# Designing a Helical Minibinder Against a Clostridial MazF-Family Toxin

The site we set out to cover posed a mixed chemical problem. Greasy side chains lay beside charged ones, and between them ran stretches of backbone and amide groups that would lose their hydrogen bonds to water once a binder covered them. A binder here had to bury the greasy parts without leaving the polar parts unsatisfied. The target was a toxin of the PemK/MazF family from Clostridia, and the binder was a 64-residue, three-helix minibinder.

Every structure and every ranking in this talk came from a prediction model; nothing was measured at the bench, and whether any of these designs really binds is unknown.

Target sequence: MYSEVKPLSREELIDERCFEIGEIYYINDSLINIPNVDRLKDGSRKIHEGRMVVIVHHNEQNYNKFCPVVAVTPLSSRVDLKRPFDLILKKDDVDGNLRYDSIIQLQLIQPVLKVDLERCIGRLKEYKIEELIAMQLEMIGIE

Starting binder: MSKEERRRELLARMAKAYIENAKKVAKRLRAAGYSVDEQIPSFEDVASLFSDKAVEQLKEALRQ

A model of the two together, with the target as the first chain:
């Protein structure tokens, strides 16, 4: 077992950054749960060195350095594996450094520690944030 | 299976996946002395929170 996440102190969990819906960050791929990818013979998925994730909710915790958790959704460049509620993300939909067209895997929203998010890669343009929100409403507005 | 049943099953799977990562985060928060219940929003809260602002904006736009 080559890597374990190091235990962090309360002070090490303080993050001065503010996190806005639509911002894209890198995170260590081993910290993201992607259960729908059965590419390896043992049923596990290939772990990449990094994973892009999108901030997908807005609340005051995102602006509070003493609140160490934020919810994210992973990106995948495997647009051929698109599933229901995956949102197509073209490079032109992003202000920033998106290298490949991707899917936003909205079914896989999950909490992470703010301090595990690395540099901001870019952010979704406003019309794409509106599309993201509309898809989220469709998913949760089923009653 | 109806559309409503399919959507309910989807939300249950999403909540289960959310909770699986929440457990990993909770372990790290407890090691740092945090109250887990106060720091990790429930899946239902997160889904509601990322929709509320958009719902308000949509309602305002539809009034025009």
């Amino acid at each position: 077992m080559y890597s374990e996440v190091k235990p962090l102190s309360r002070e090490e969990l303080i993050d001065e950054r503010c996190f806005e819906i639509g911002e894209i960050y890198y995170i260590n791929d081993s910290l993201i749960n992607i259960p729908n990818v059965d590419r390896l013979k043992d049923g596990s998925r290939k772990i990449h060195e990094g994973r892009m994730v999108v901030i997908v909710h807005h609340n005051e915790q995102n602006y509070n350095k003493f609140c160490p958790v934020v919810a994210v959704t992973p990106l995948s460049s495997r647009v051929d594996l698109k599933r229901p509620f995956d949102l197509i993300l073209k490079k032109d939909d992003v202000d920033g450094n998106l290298r490949y067209d991707s899917i936003i895997q909205l079914q896989l929203i999950q909490p992470v520690l703010k301090v595990d998010l690395e540099r901001c890669i870019g952010r979704l343009k406003e019309y794409k944030i509106e599309e993201l929100i509309a898809m989220q409403l469709e998913m949760i507005g089923i009653e | 299976m109806s559309k409503e049943e399919r959507r309910r099953e989807l939300l249950a799977r999403m909540a289960k996946a959310y909770i699986e990562n929440a457990k990993k985060v909770a372990k790290r928060l407890r090691a740092a002395g945090y109250s887990v219940d106060e720091q990790i929003p429930s899946f239902e809260d997160v889904a509601s929170l990322f929709s509320d602002k958009a719902v308000e904006q949509l309602k305002e736009a539809l009034r025009q």

In the starting model, the binder's helix 1 did most of the work. L10, L11, M14, V25 and L29 lay against greasy parts of the target, N21 hydrogen-bonded to target backbone, and R28 formed a salt bridge with the target's D116. Helix 2 added contacts from I40, V46 and L49. From there we changed the binder one mutation at a time, always on the working design, meaning the best-ranked one so far.

Step 1. The first mutation was N21Q, in the middle of helix 1. Predicted affinity was much higher, and Q21 was carried forward. The old asparagine had bonded to the target's backbone at L31 and P111, bonded to the Q110 side chain, and touched N33. Glutamine kept both backbone bonds, gave up the Q110 bond and the N33 contact, and lay against Q110 and P111. Elsewhere, the backbone of the binder's V46 and A47 gained hydrogen bonds to the target's Q136. A likely reason is that glutamine, one carbon longer, kept the key amide bonds while covering more of P111, though so modest a change in contacts doesn't fully account for so large a gain.

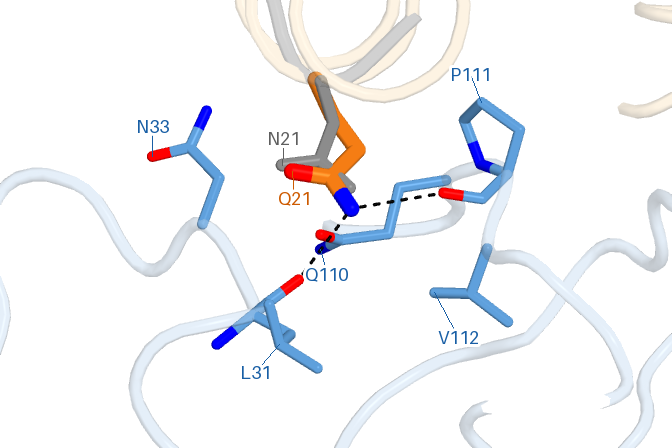
Close-up of N21Q, with the old side chain in gray, the new one in orange and the target's L31, N33, Q110, P111 and V112 in blue. In every panel, a dashed line is a polar contact in that particular model; the text counts only contacts that most of the models share.

Step 2. Next came A22P, one residue along in the same helix. The new version ranked far worse, so A22 stayed. The alanine had only skimmed the target's P111, and proline actually made a fuller contact there. But the whole pose shifted: R7, L10 and L11 lost contacts with the target's G141, F85 and I140, while E9 and R13 picked up new salt bridges. Proline disrupts the middle of a helix, which probably cost more than the extra local contact returned.

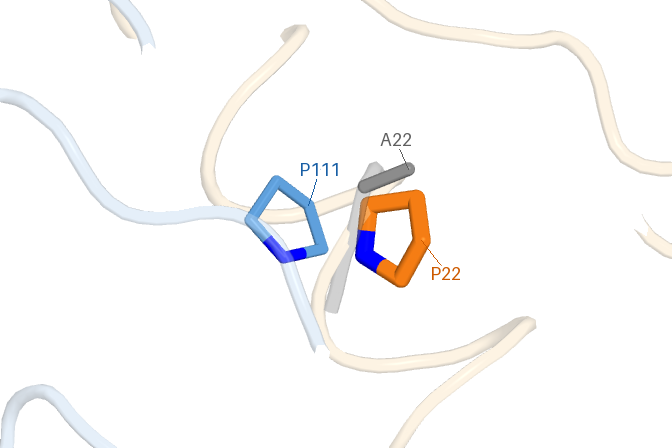
Close-up of A22P, showing the target's P111.

Step 3. The mutation was E20H, also on helix 1. Computed binding was about level, and the working design kept its glutamate. Both side chains made only a glancing contact with the target's N33. With so little touching the target before or after, even the swap from an acid to an imidazole ring had little to act on.

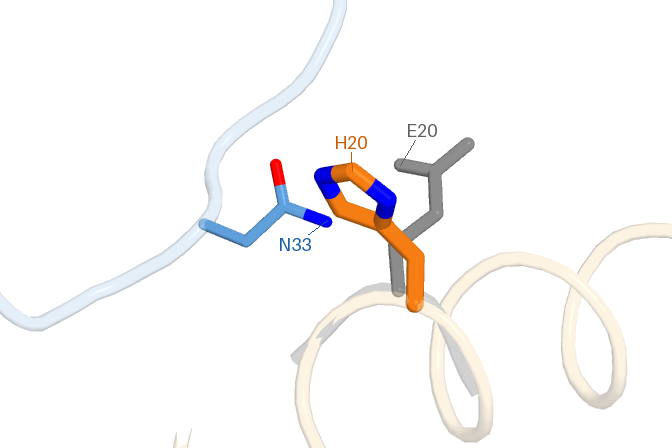
Close-up of E20H, showing the target's N33.

Step 4. L58F moved us to helix 3, which had been standing back from the target. Predicted affinity hardly changed, and L58 was retained. Leucine had no lasting contact; phenylalanine reached the target's I133, and the binder's F50 newly met Q136 and L137. Against that, the backbone bonds from V46 and A47 to Q136 disappeared, as did L49's contact with I133. The gains and losses may simply have offset each other.

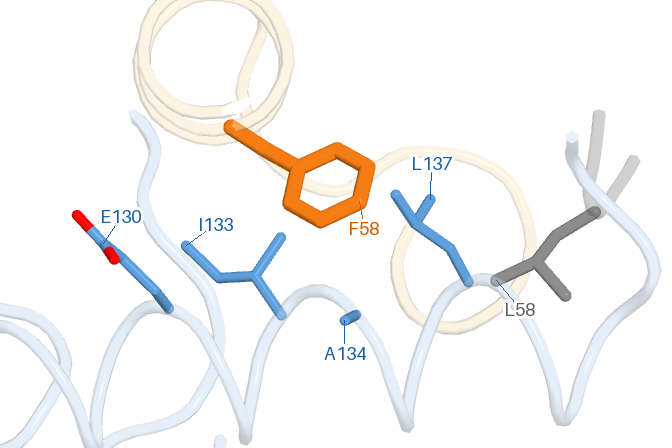
Close-up of L58F, with the old binder laid onto the new pose and the target's E130, I133, A134 and L137 shown.

Step 5. Back on helix 1, the mutation was A17M. It ranked about the same as the working design, which therefore stayed as it was. Alanine had brushed the target's N33, whereas the longer methionine lay against P35 and L108. The contacts don't explain why this extra greasy surface brought no predicted benefit.

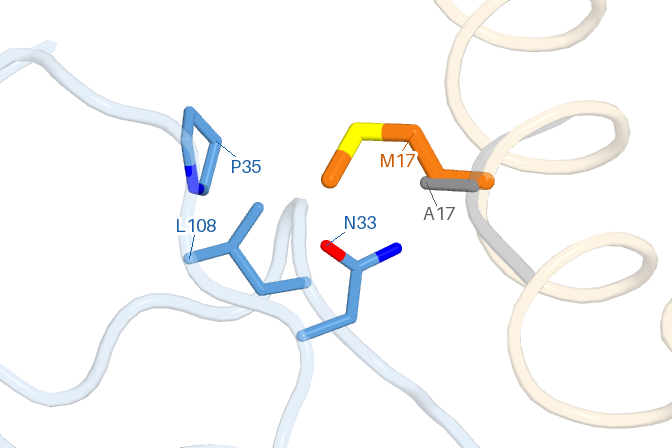
Close-up of A17M, showing the target's N33, P35 and L108.

Step 6. R28G replaced an arginine in the second half of helix 1. Computed binding went down sharply, and R28 was kept. The arginine had lain along the target's V5 and L113 and paired with the negative charge of D116; glycine made no steady contact at all. Nearby losses followed, including Y18 from the target's I109, L29 from L113 and V46 from A71. Glycine removes the entire side chain and also loosens a helix, so the drop probably reflects one or both of these. This mutation alone can't say how much the salt bridge mattered.

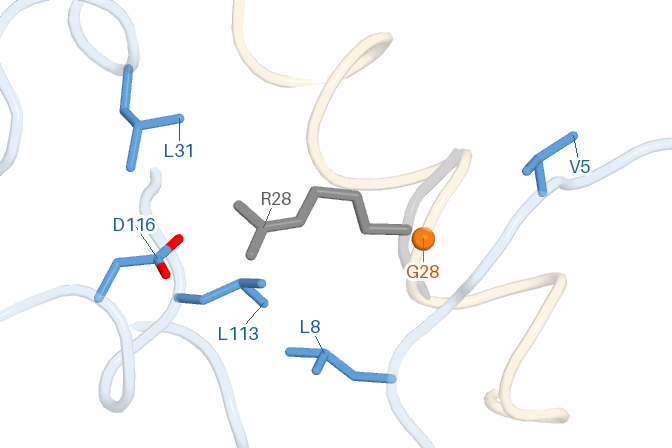
Close-up of R28G, showing the target's V5, L8, L31, L113 and D116.

Step 7. S42F sat near the start of helix 2. Predicted affinity rose by a large margin, and F42 joined Q21 in the working design. Serine had made no steady contact, while phenylalanine settled against the target's C67, P68 and V69. Around it, the binder's E38 formed a salt bridge with the target's R10, the backbone of P41 bonded to Q61, and F43 reached V69. Some contacts were lost: Y18 from I109, Y34 from P68 and I40 from P111. The likeliest reason for the gain is that a large, greasy ring suits a greasy patch that a small polar serine had left uncovered.

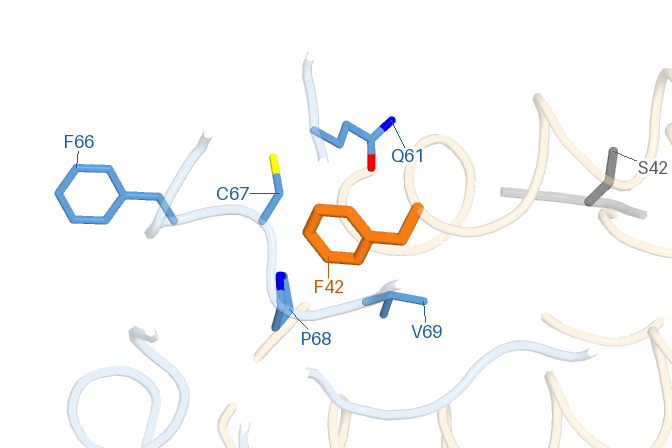
Close-up of S42F, with the old binder laid onto the new pose and the target's Q61, F66, C67, P68 and V69 shown.

Step 8. The mutation was Y18D, on helix 1, trading a large aromatic ring for a short acid. The ranking was nearly unchanged, and the working design kept its tyrosine. Y18 had rested against the target's Q110 and P111; D18 merely grazed them and I109. R7 also lost its contact with the target's I140. On contacts alone one would expect a penalty, and the model gives no clear reason for its absence.

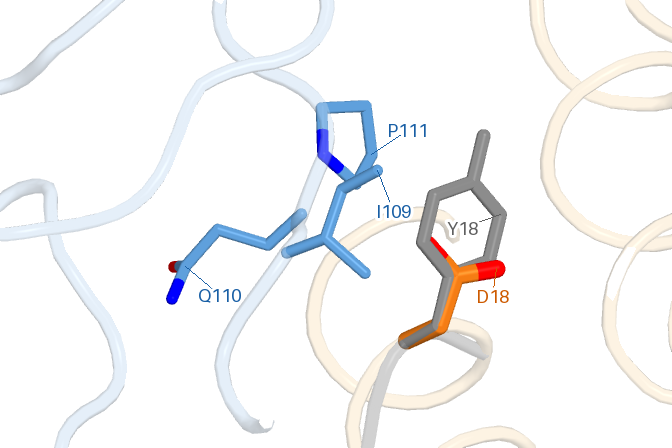
Close-up of Y18D, showing the target's I109, Q110 and P111.

Step 9. F50I changed a residue toward the end of helix 2. Computed binding held steady, and F50 remained. The phenylalanine had lain against the target's I109, and the smaller isoleucine made no steady contact. Meanwhile L49 reached the target's I140 and E20 bonded to N33, while R7 lost I140 and Y34 lost L13. New contacts nearby may have made up for the missing ring.

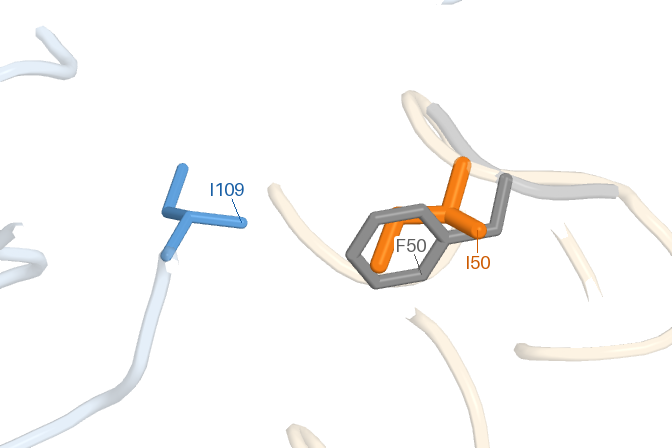
Close-up of F50I, showing the target's I109.

Step 10. A32R placed a long, positively charged side chain at the end of helix 1. Predicted affinity was about equal, so A32 stayed. Alanine had touched only the target's S9. Arginine touched L8, S9 and L13 and formed a salt bridge with E12, while L29 lost its contact with L113 and Y34 lost L13. Those losses may have cancelled the gain, since a salt bridge at a water-exposed edge often adds little.

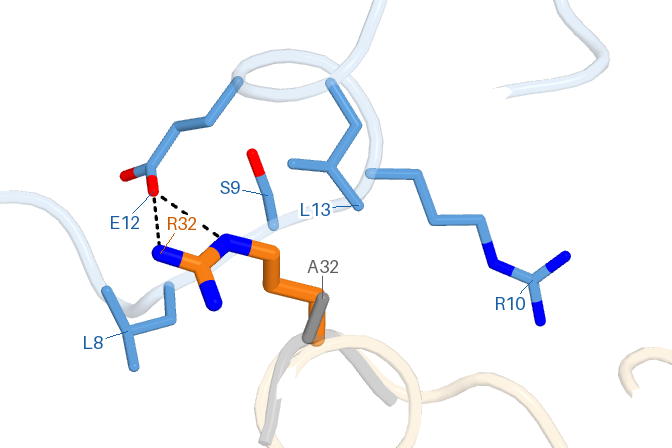
Close-up of A32R, showing the target's L8, S9, R10, E12 and L13.

Step 11. We returned to position 20 with E20S. Again the design ranked about the same, and the glutamate was retained. Its light touch on the target's N33 vanished with the shorter serine, and nothing else of note changed. As with histidine there, the side chain seems to have had little part in the interface.

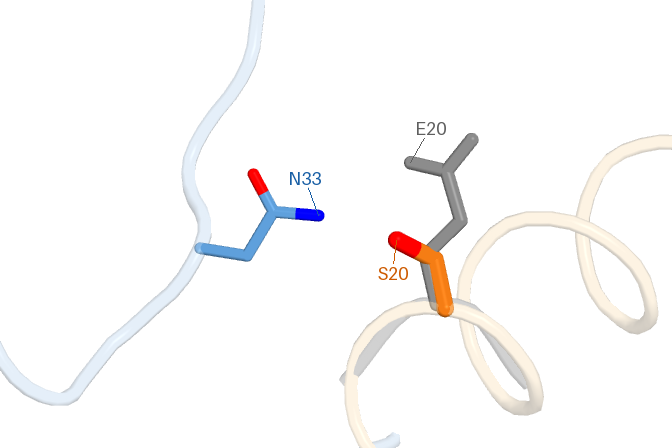
Close-up of E20S, showing the target's N33.

Step 12. F50Y kept the ring at position 50 and added a hydroxyl. Computed binding showed no real change, and the working design kept F50. The contact with the target's I109 thinned to a graze, and V46 lost its own contact with I109. Since isoleucine had been tolerated here too, the model seems not to depend heavily on this ring.

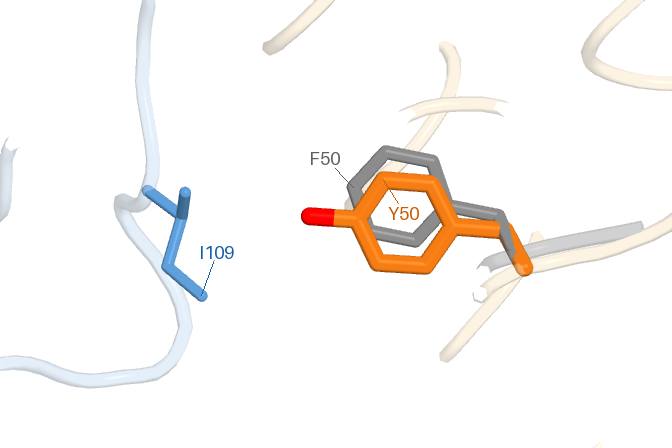
Close-up of F50Y, showing the target's I109.

Step 13. A32P put a proline at the end of helix 1. It ranked level with the working design, which was left alone. The proline kept the contact with the target's S9 and added R10. The backbone bond to the target's Q61 passed from P41 to F42, and D45 lost its bond to N59. Position 32 borders the loop, where a proline has less helix to disturb, which may be why it was tolerated.

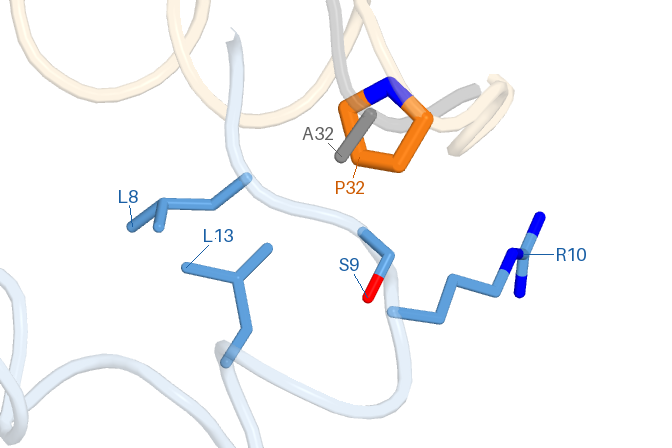
Close-up of A32P, showing the target's L8, S9, R10 and L13.

Step 14. A22L revisited position 22 with a bulkier, helix-friendly side chain. Predicted affinity stayed about where it was, and A22 remained. Leucine skimmed the target's P111 much as alanine had, and L49 gained a contact with I140. The added bulk apparently found little new surface to cover.

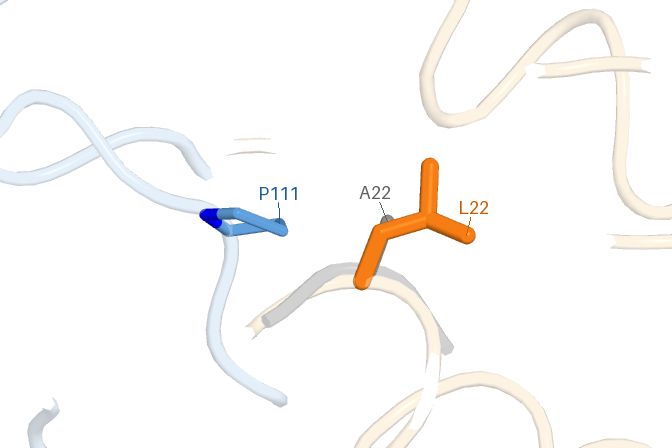
Close-up of A22L, showing the target's P111.

Step 15. L29W enlarged a greasy residue near the end of helix 1. The ranking barely moved, and L29 was kept. Leucine had covered the target's P68 and L113; tryptophan covered those plus L13 and V69. Two backbone bonds also appeared, from R28 to L8 and from A32 to R10. The contacts look richer, and they don't explain why the prediction stayed flat.

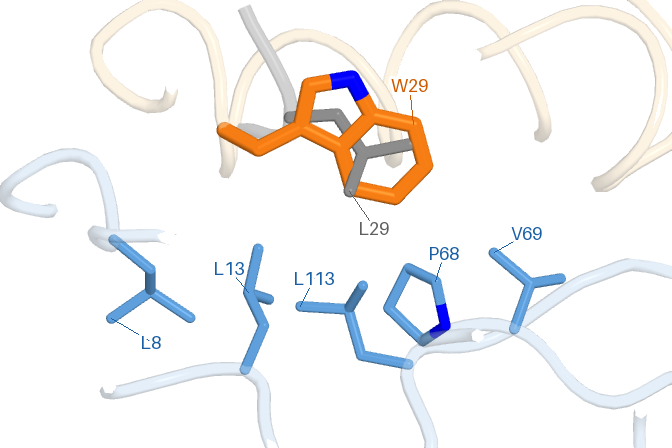
Close-up of L29W, showing the target's L8, L13, P68, V69 and L113.

Step 16. R28N gave position 28 a shorter, uncharged side chain. Computed binding was about unchanged, and the arginine stayed. Asparagine kept the contact with the target's L113 but lost V5 and the salt bridge with D116. L29 also let go of L113. This suggests that the salt bridge is not essential in the model, and that glycine's trouble lay more in its missing side chain or its flexibility. The comparison is imperfect, because glycine was tried before F42 was in place.

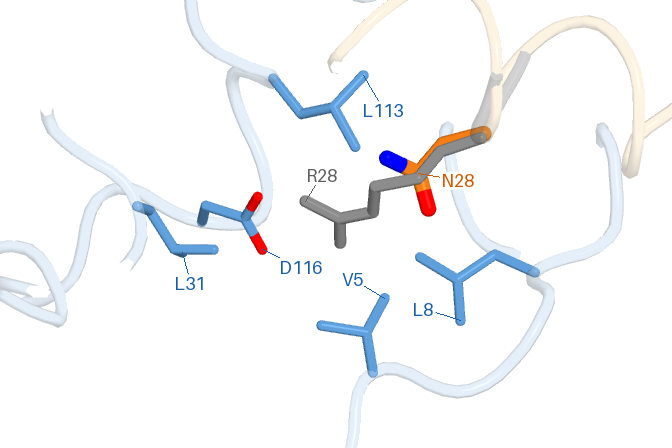
Close-up of R28N, showing the target's V5, L8, L31, L113 and D116.

Step 17. S35A removed a hydroxyl in the loop between helices 1 and 2. The result ranked about the same, leaving S35 in the working design. Both residues only grazed the target's R10. The P41 bond to Q61 and the D45 bond to N59 were absent from the new model, yet the prediction did not suffer. The hydroxyl was probably not contributing much.

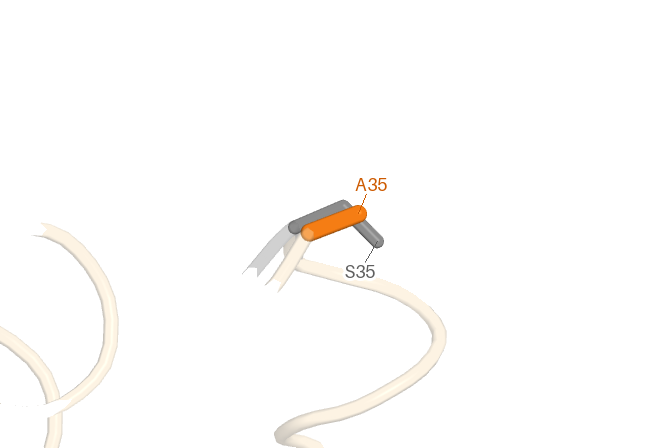
Close-up of S35A, where no target residue is close enough to be drawn.

Step 18. K24N changed a helix 1 lysine that had no steady contact with the target. Predicted affinity was much the same, and K24 stayed. Asparagine touched the target's Y2, and A32 gained a contact with R10. Such small contacts at the margin probably carry little weight.

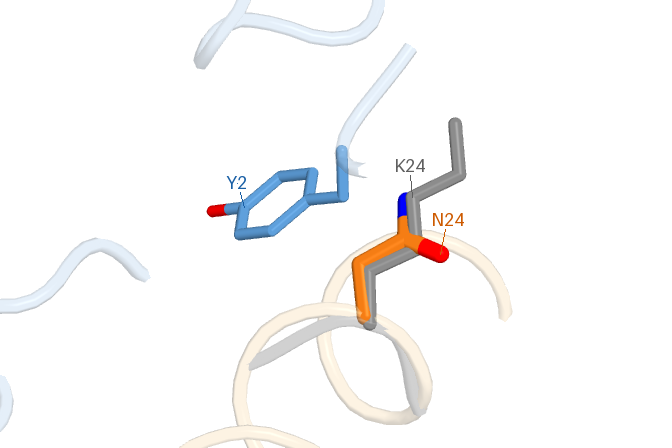
Close-up of K24N, showing the target's Y2.

The best design overall was therefore the starting binder with N21Q and S42F, and it ranked far better than the start.

Final binder: MSKEERRRELLARMAKAYIEQAKKVAKRLRAAGYSVDEQIPFFEDVASLFSDKAVEQLKEALRQ

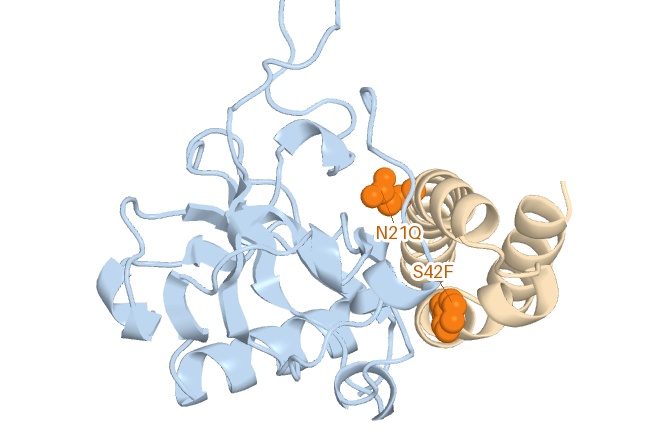
The whole final complex, with the target in pale blue, the binder in pale orange and the side chains that differ from the start as orange spheres.

What, then, does this target want from a binder? The predictions favor a long amide at position 21, where glutamine bonds to the target's backbone at L31 and P111, and a large aromatic at position 42, against C67, P68 and V69. Only one replacement was tried at each, so other side chains might do as well. Position 28 wants a real side chain: arginine and asparagine ranked alike, while glycine did far worse. Greasy residues at 10, 11, 14 and 25 cover much of the target in the model, but they were never mutated, so their importance is inferred from contacts alone.

What the predictions advise against is breaking helix 1: proline at position 22 was costly, though leucine there was harmless, and so was proline at the helix's end, at position 32. Positions 17, 18, 20, 24, 29, 35, 50 and 58 tolerated every change tried, which leaves room to adjust other properties. The wider lesson is that extra contacts did not reliably raise predicted affinity. The two large gains came from keeping backbone hydrogen bonds with a longer amide, and from covering a bare greasy patch with a ring.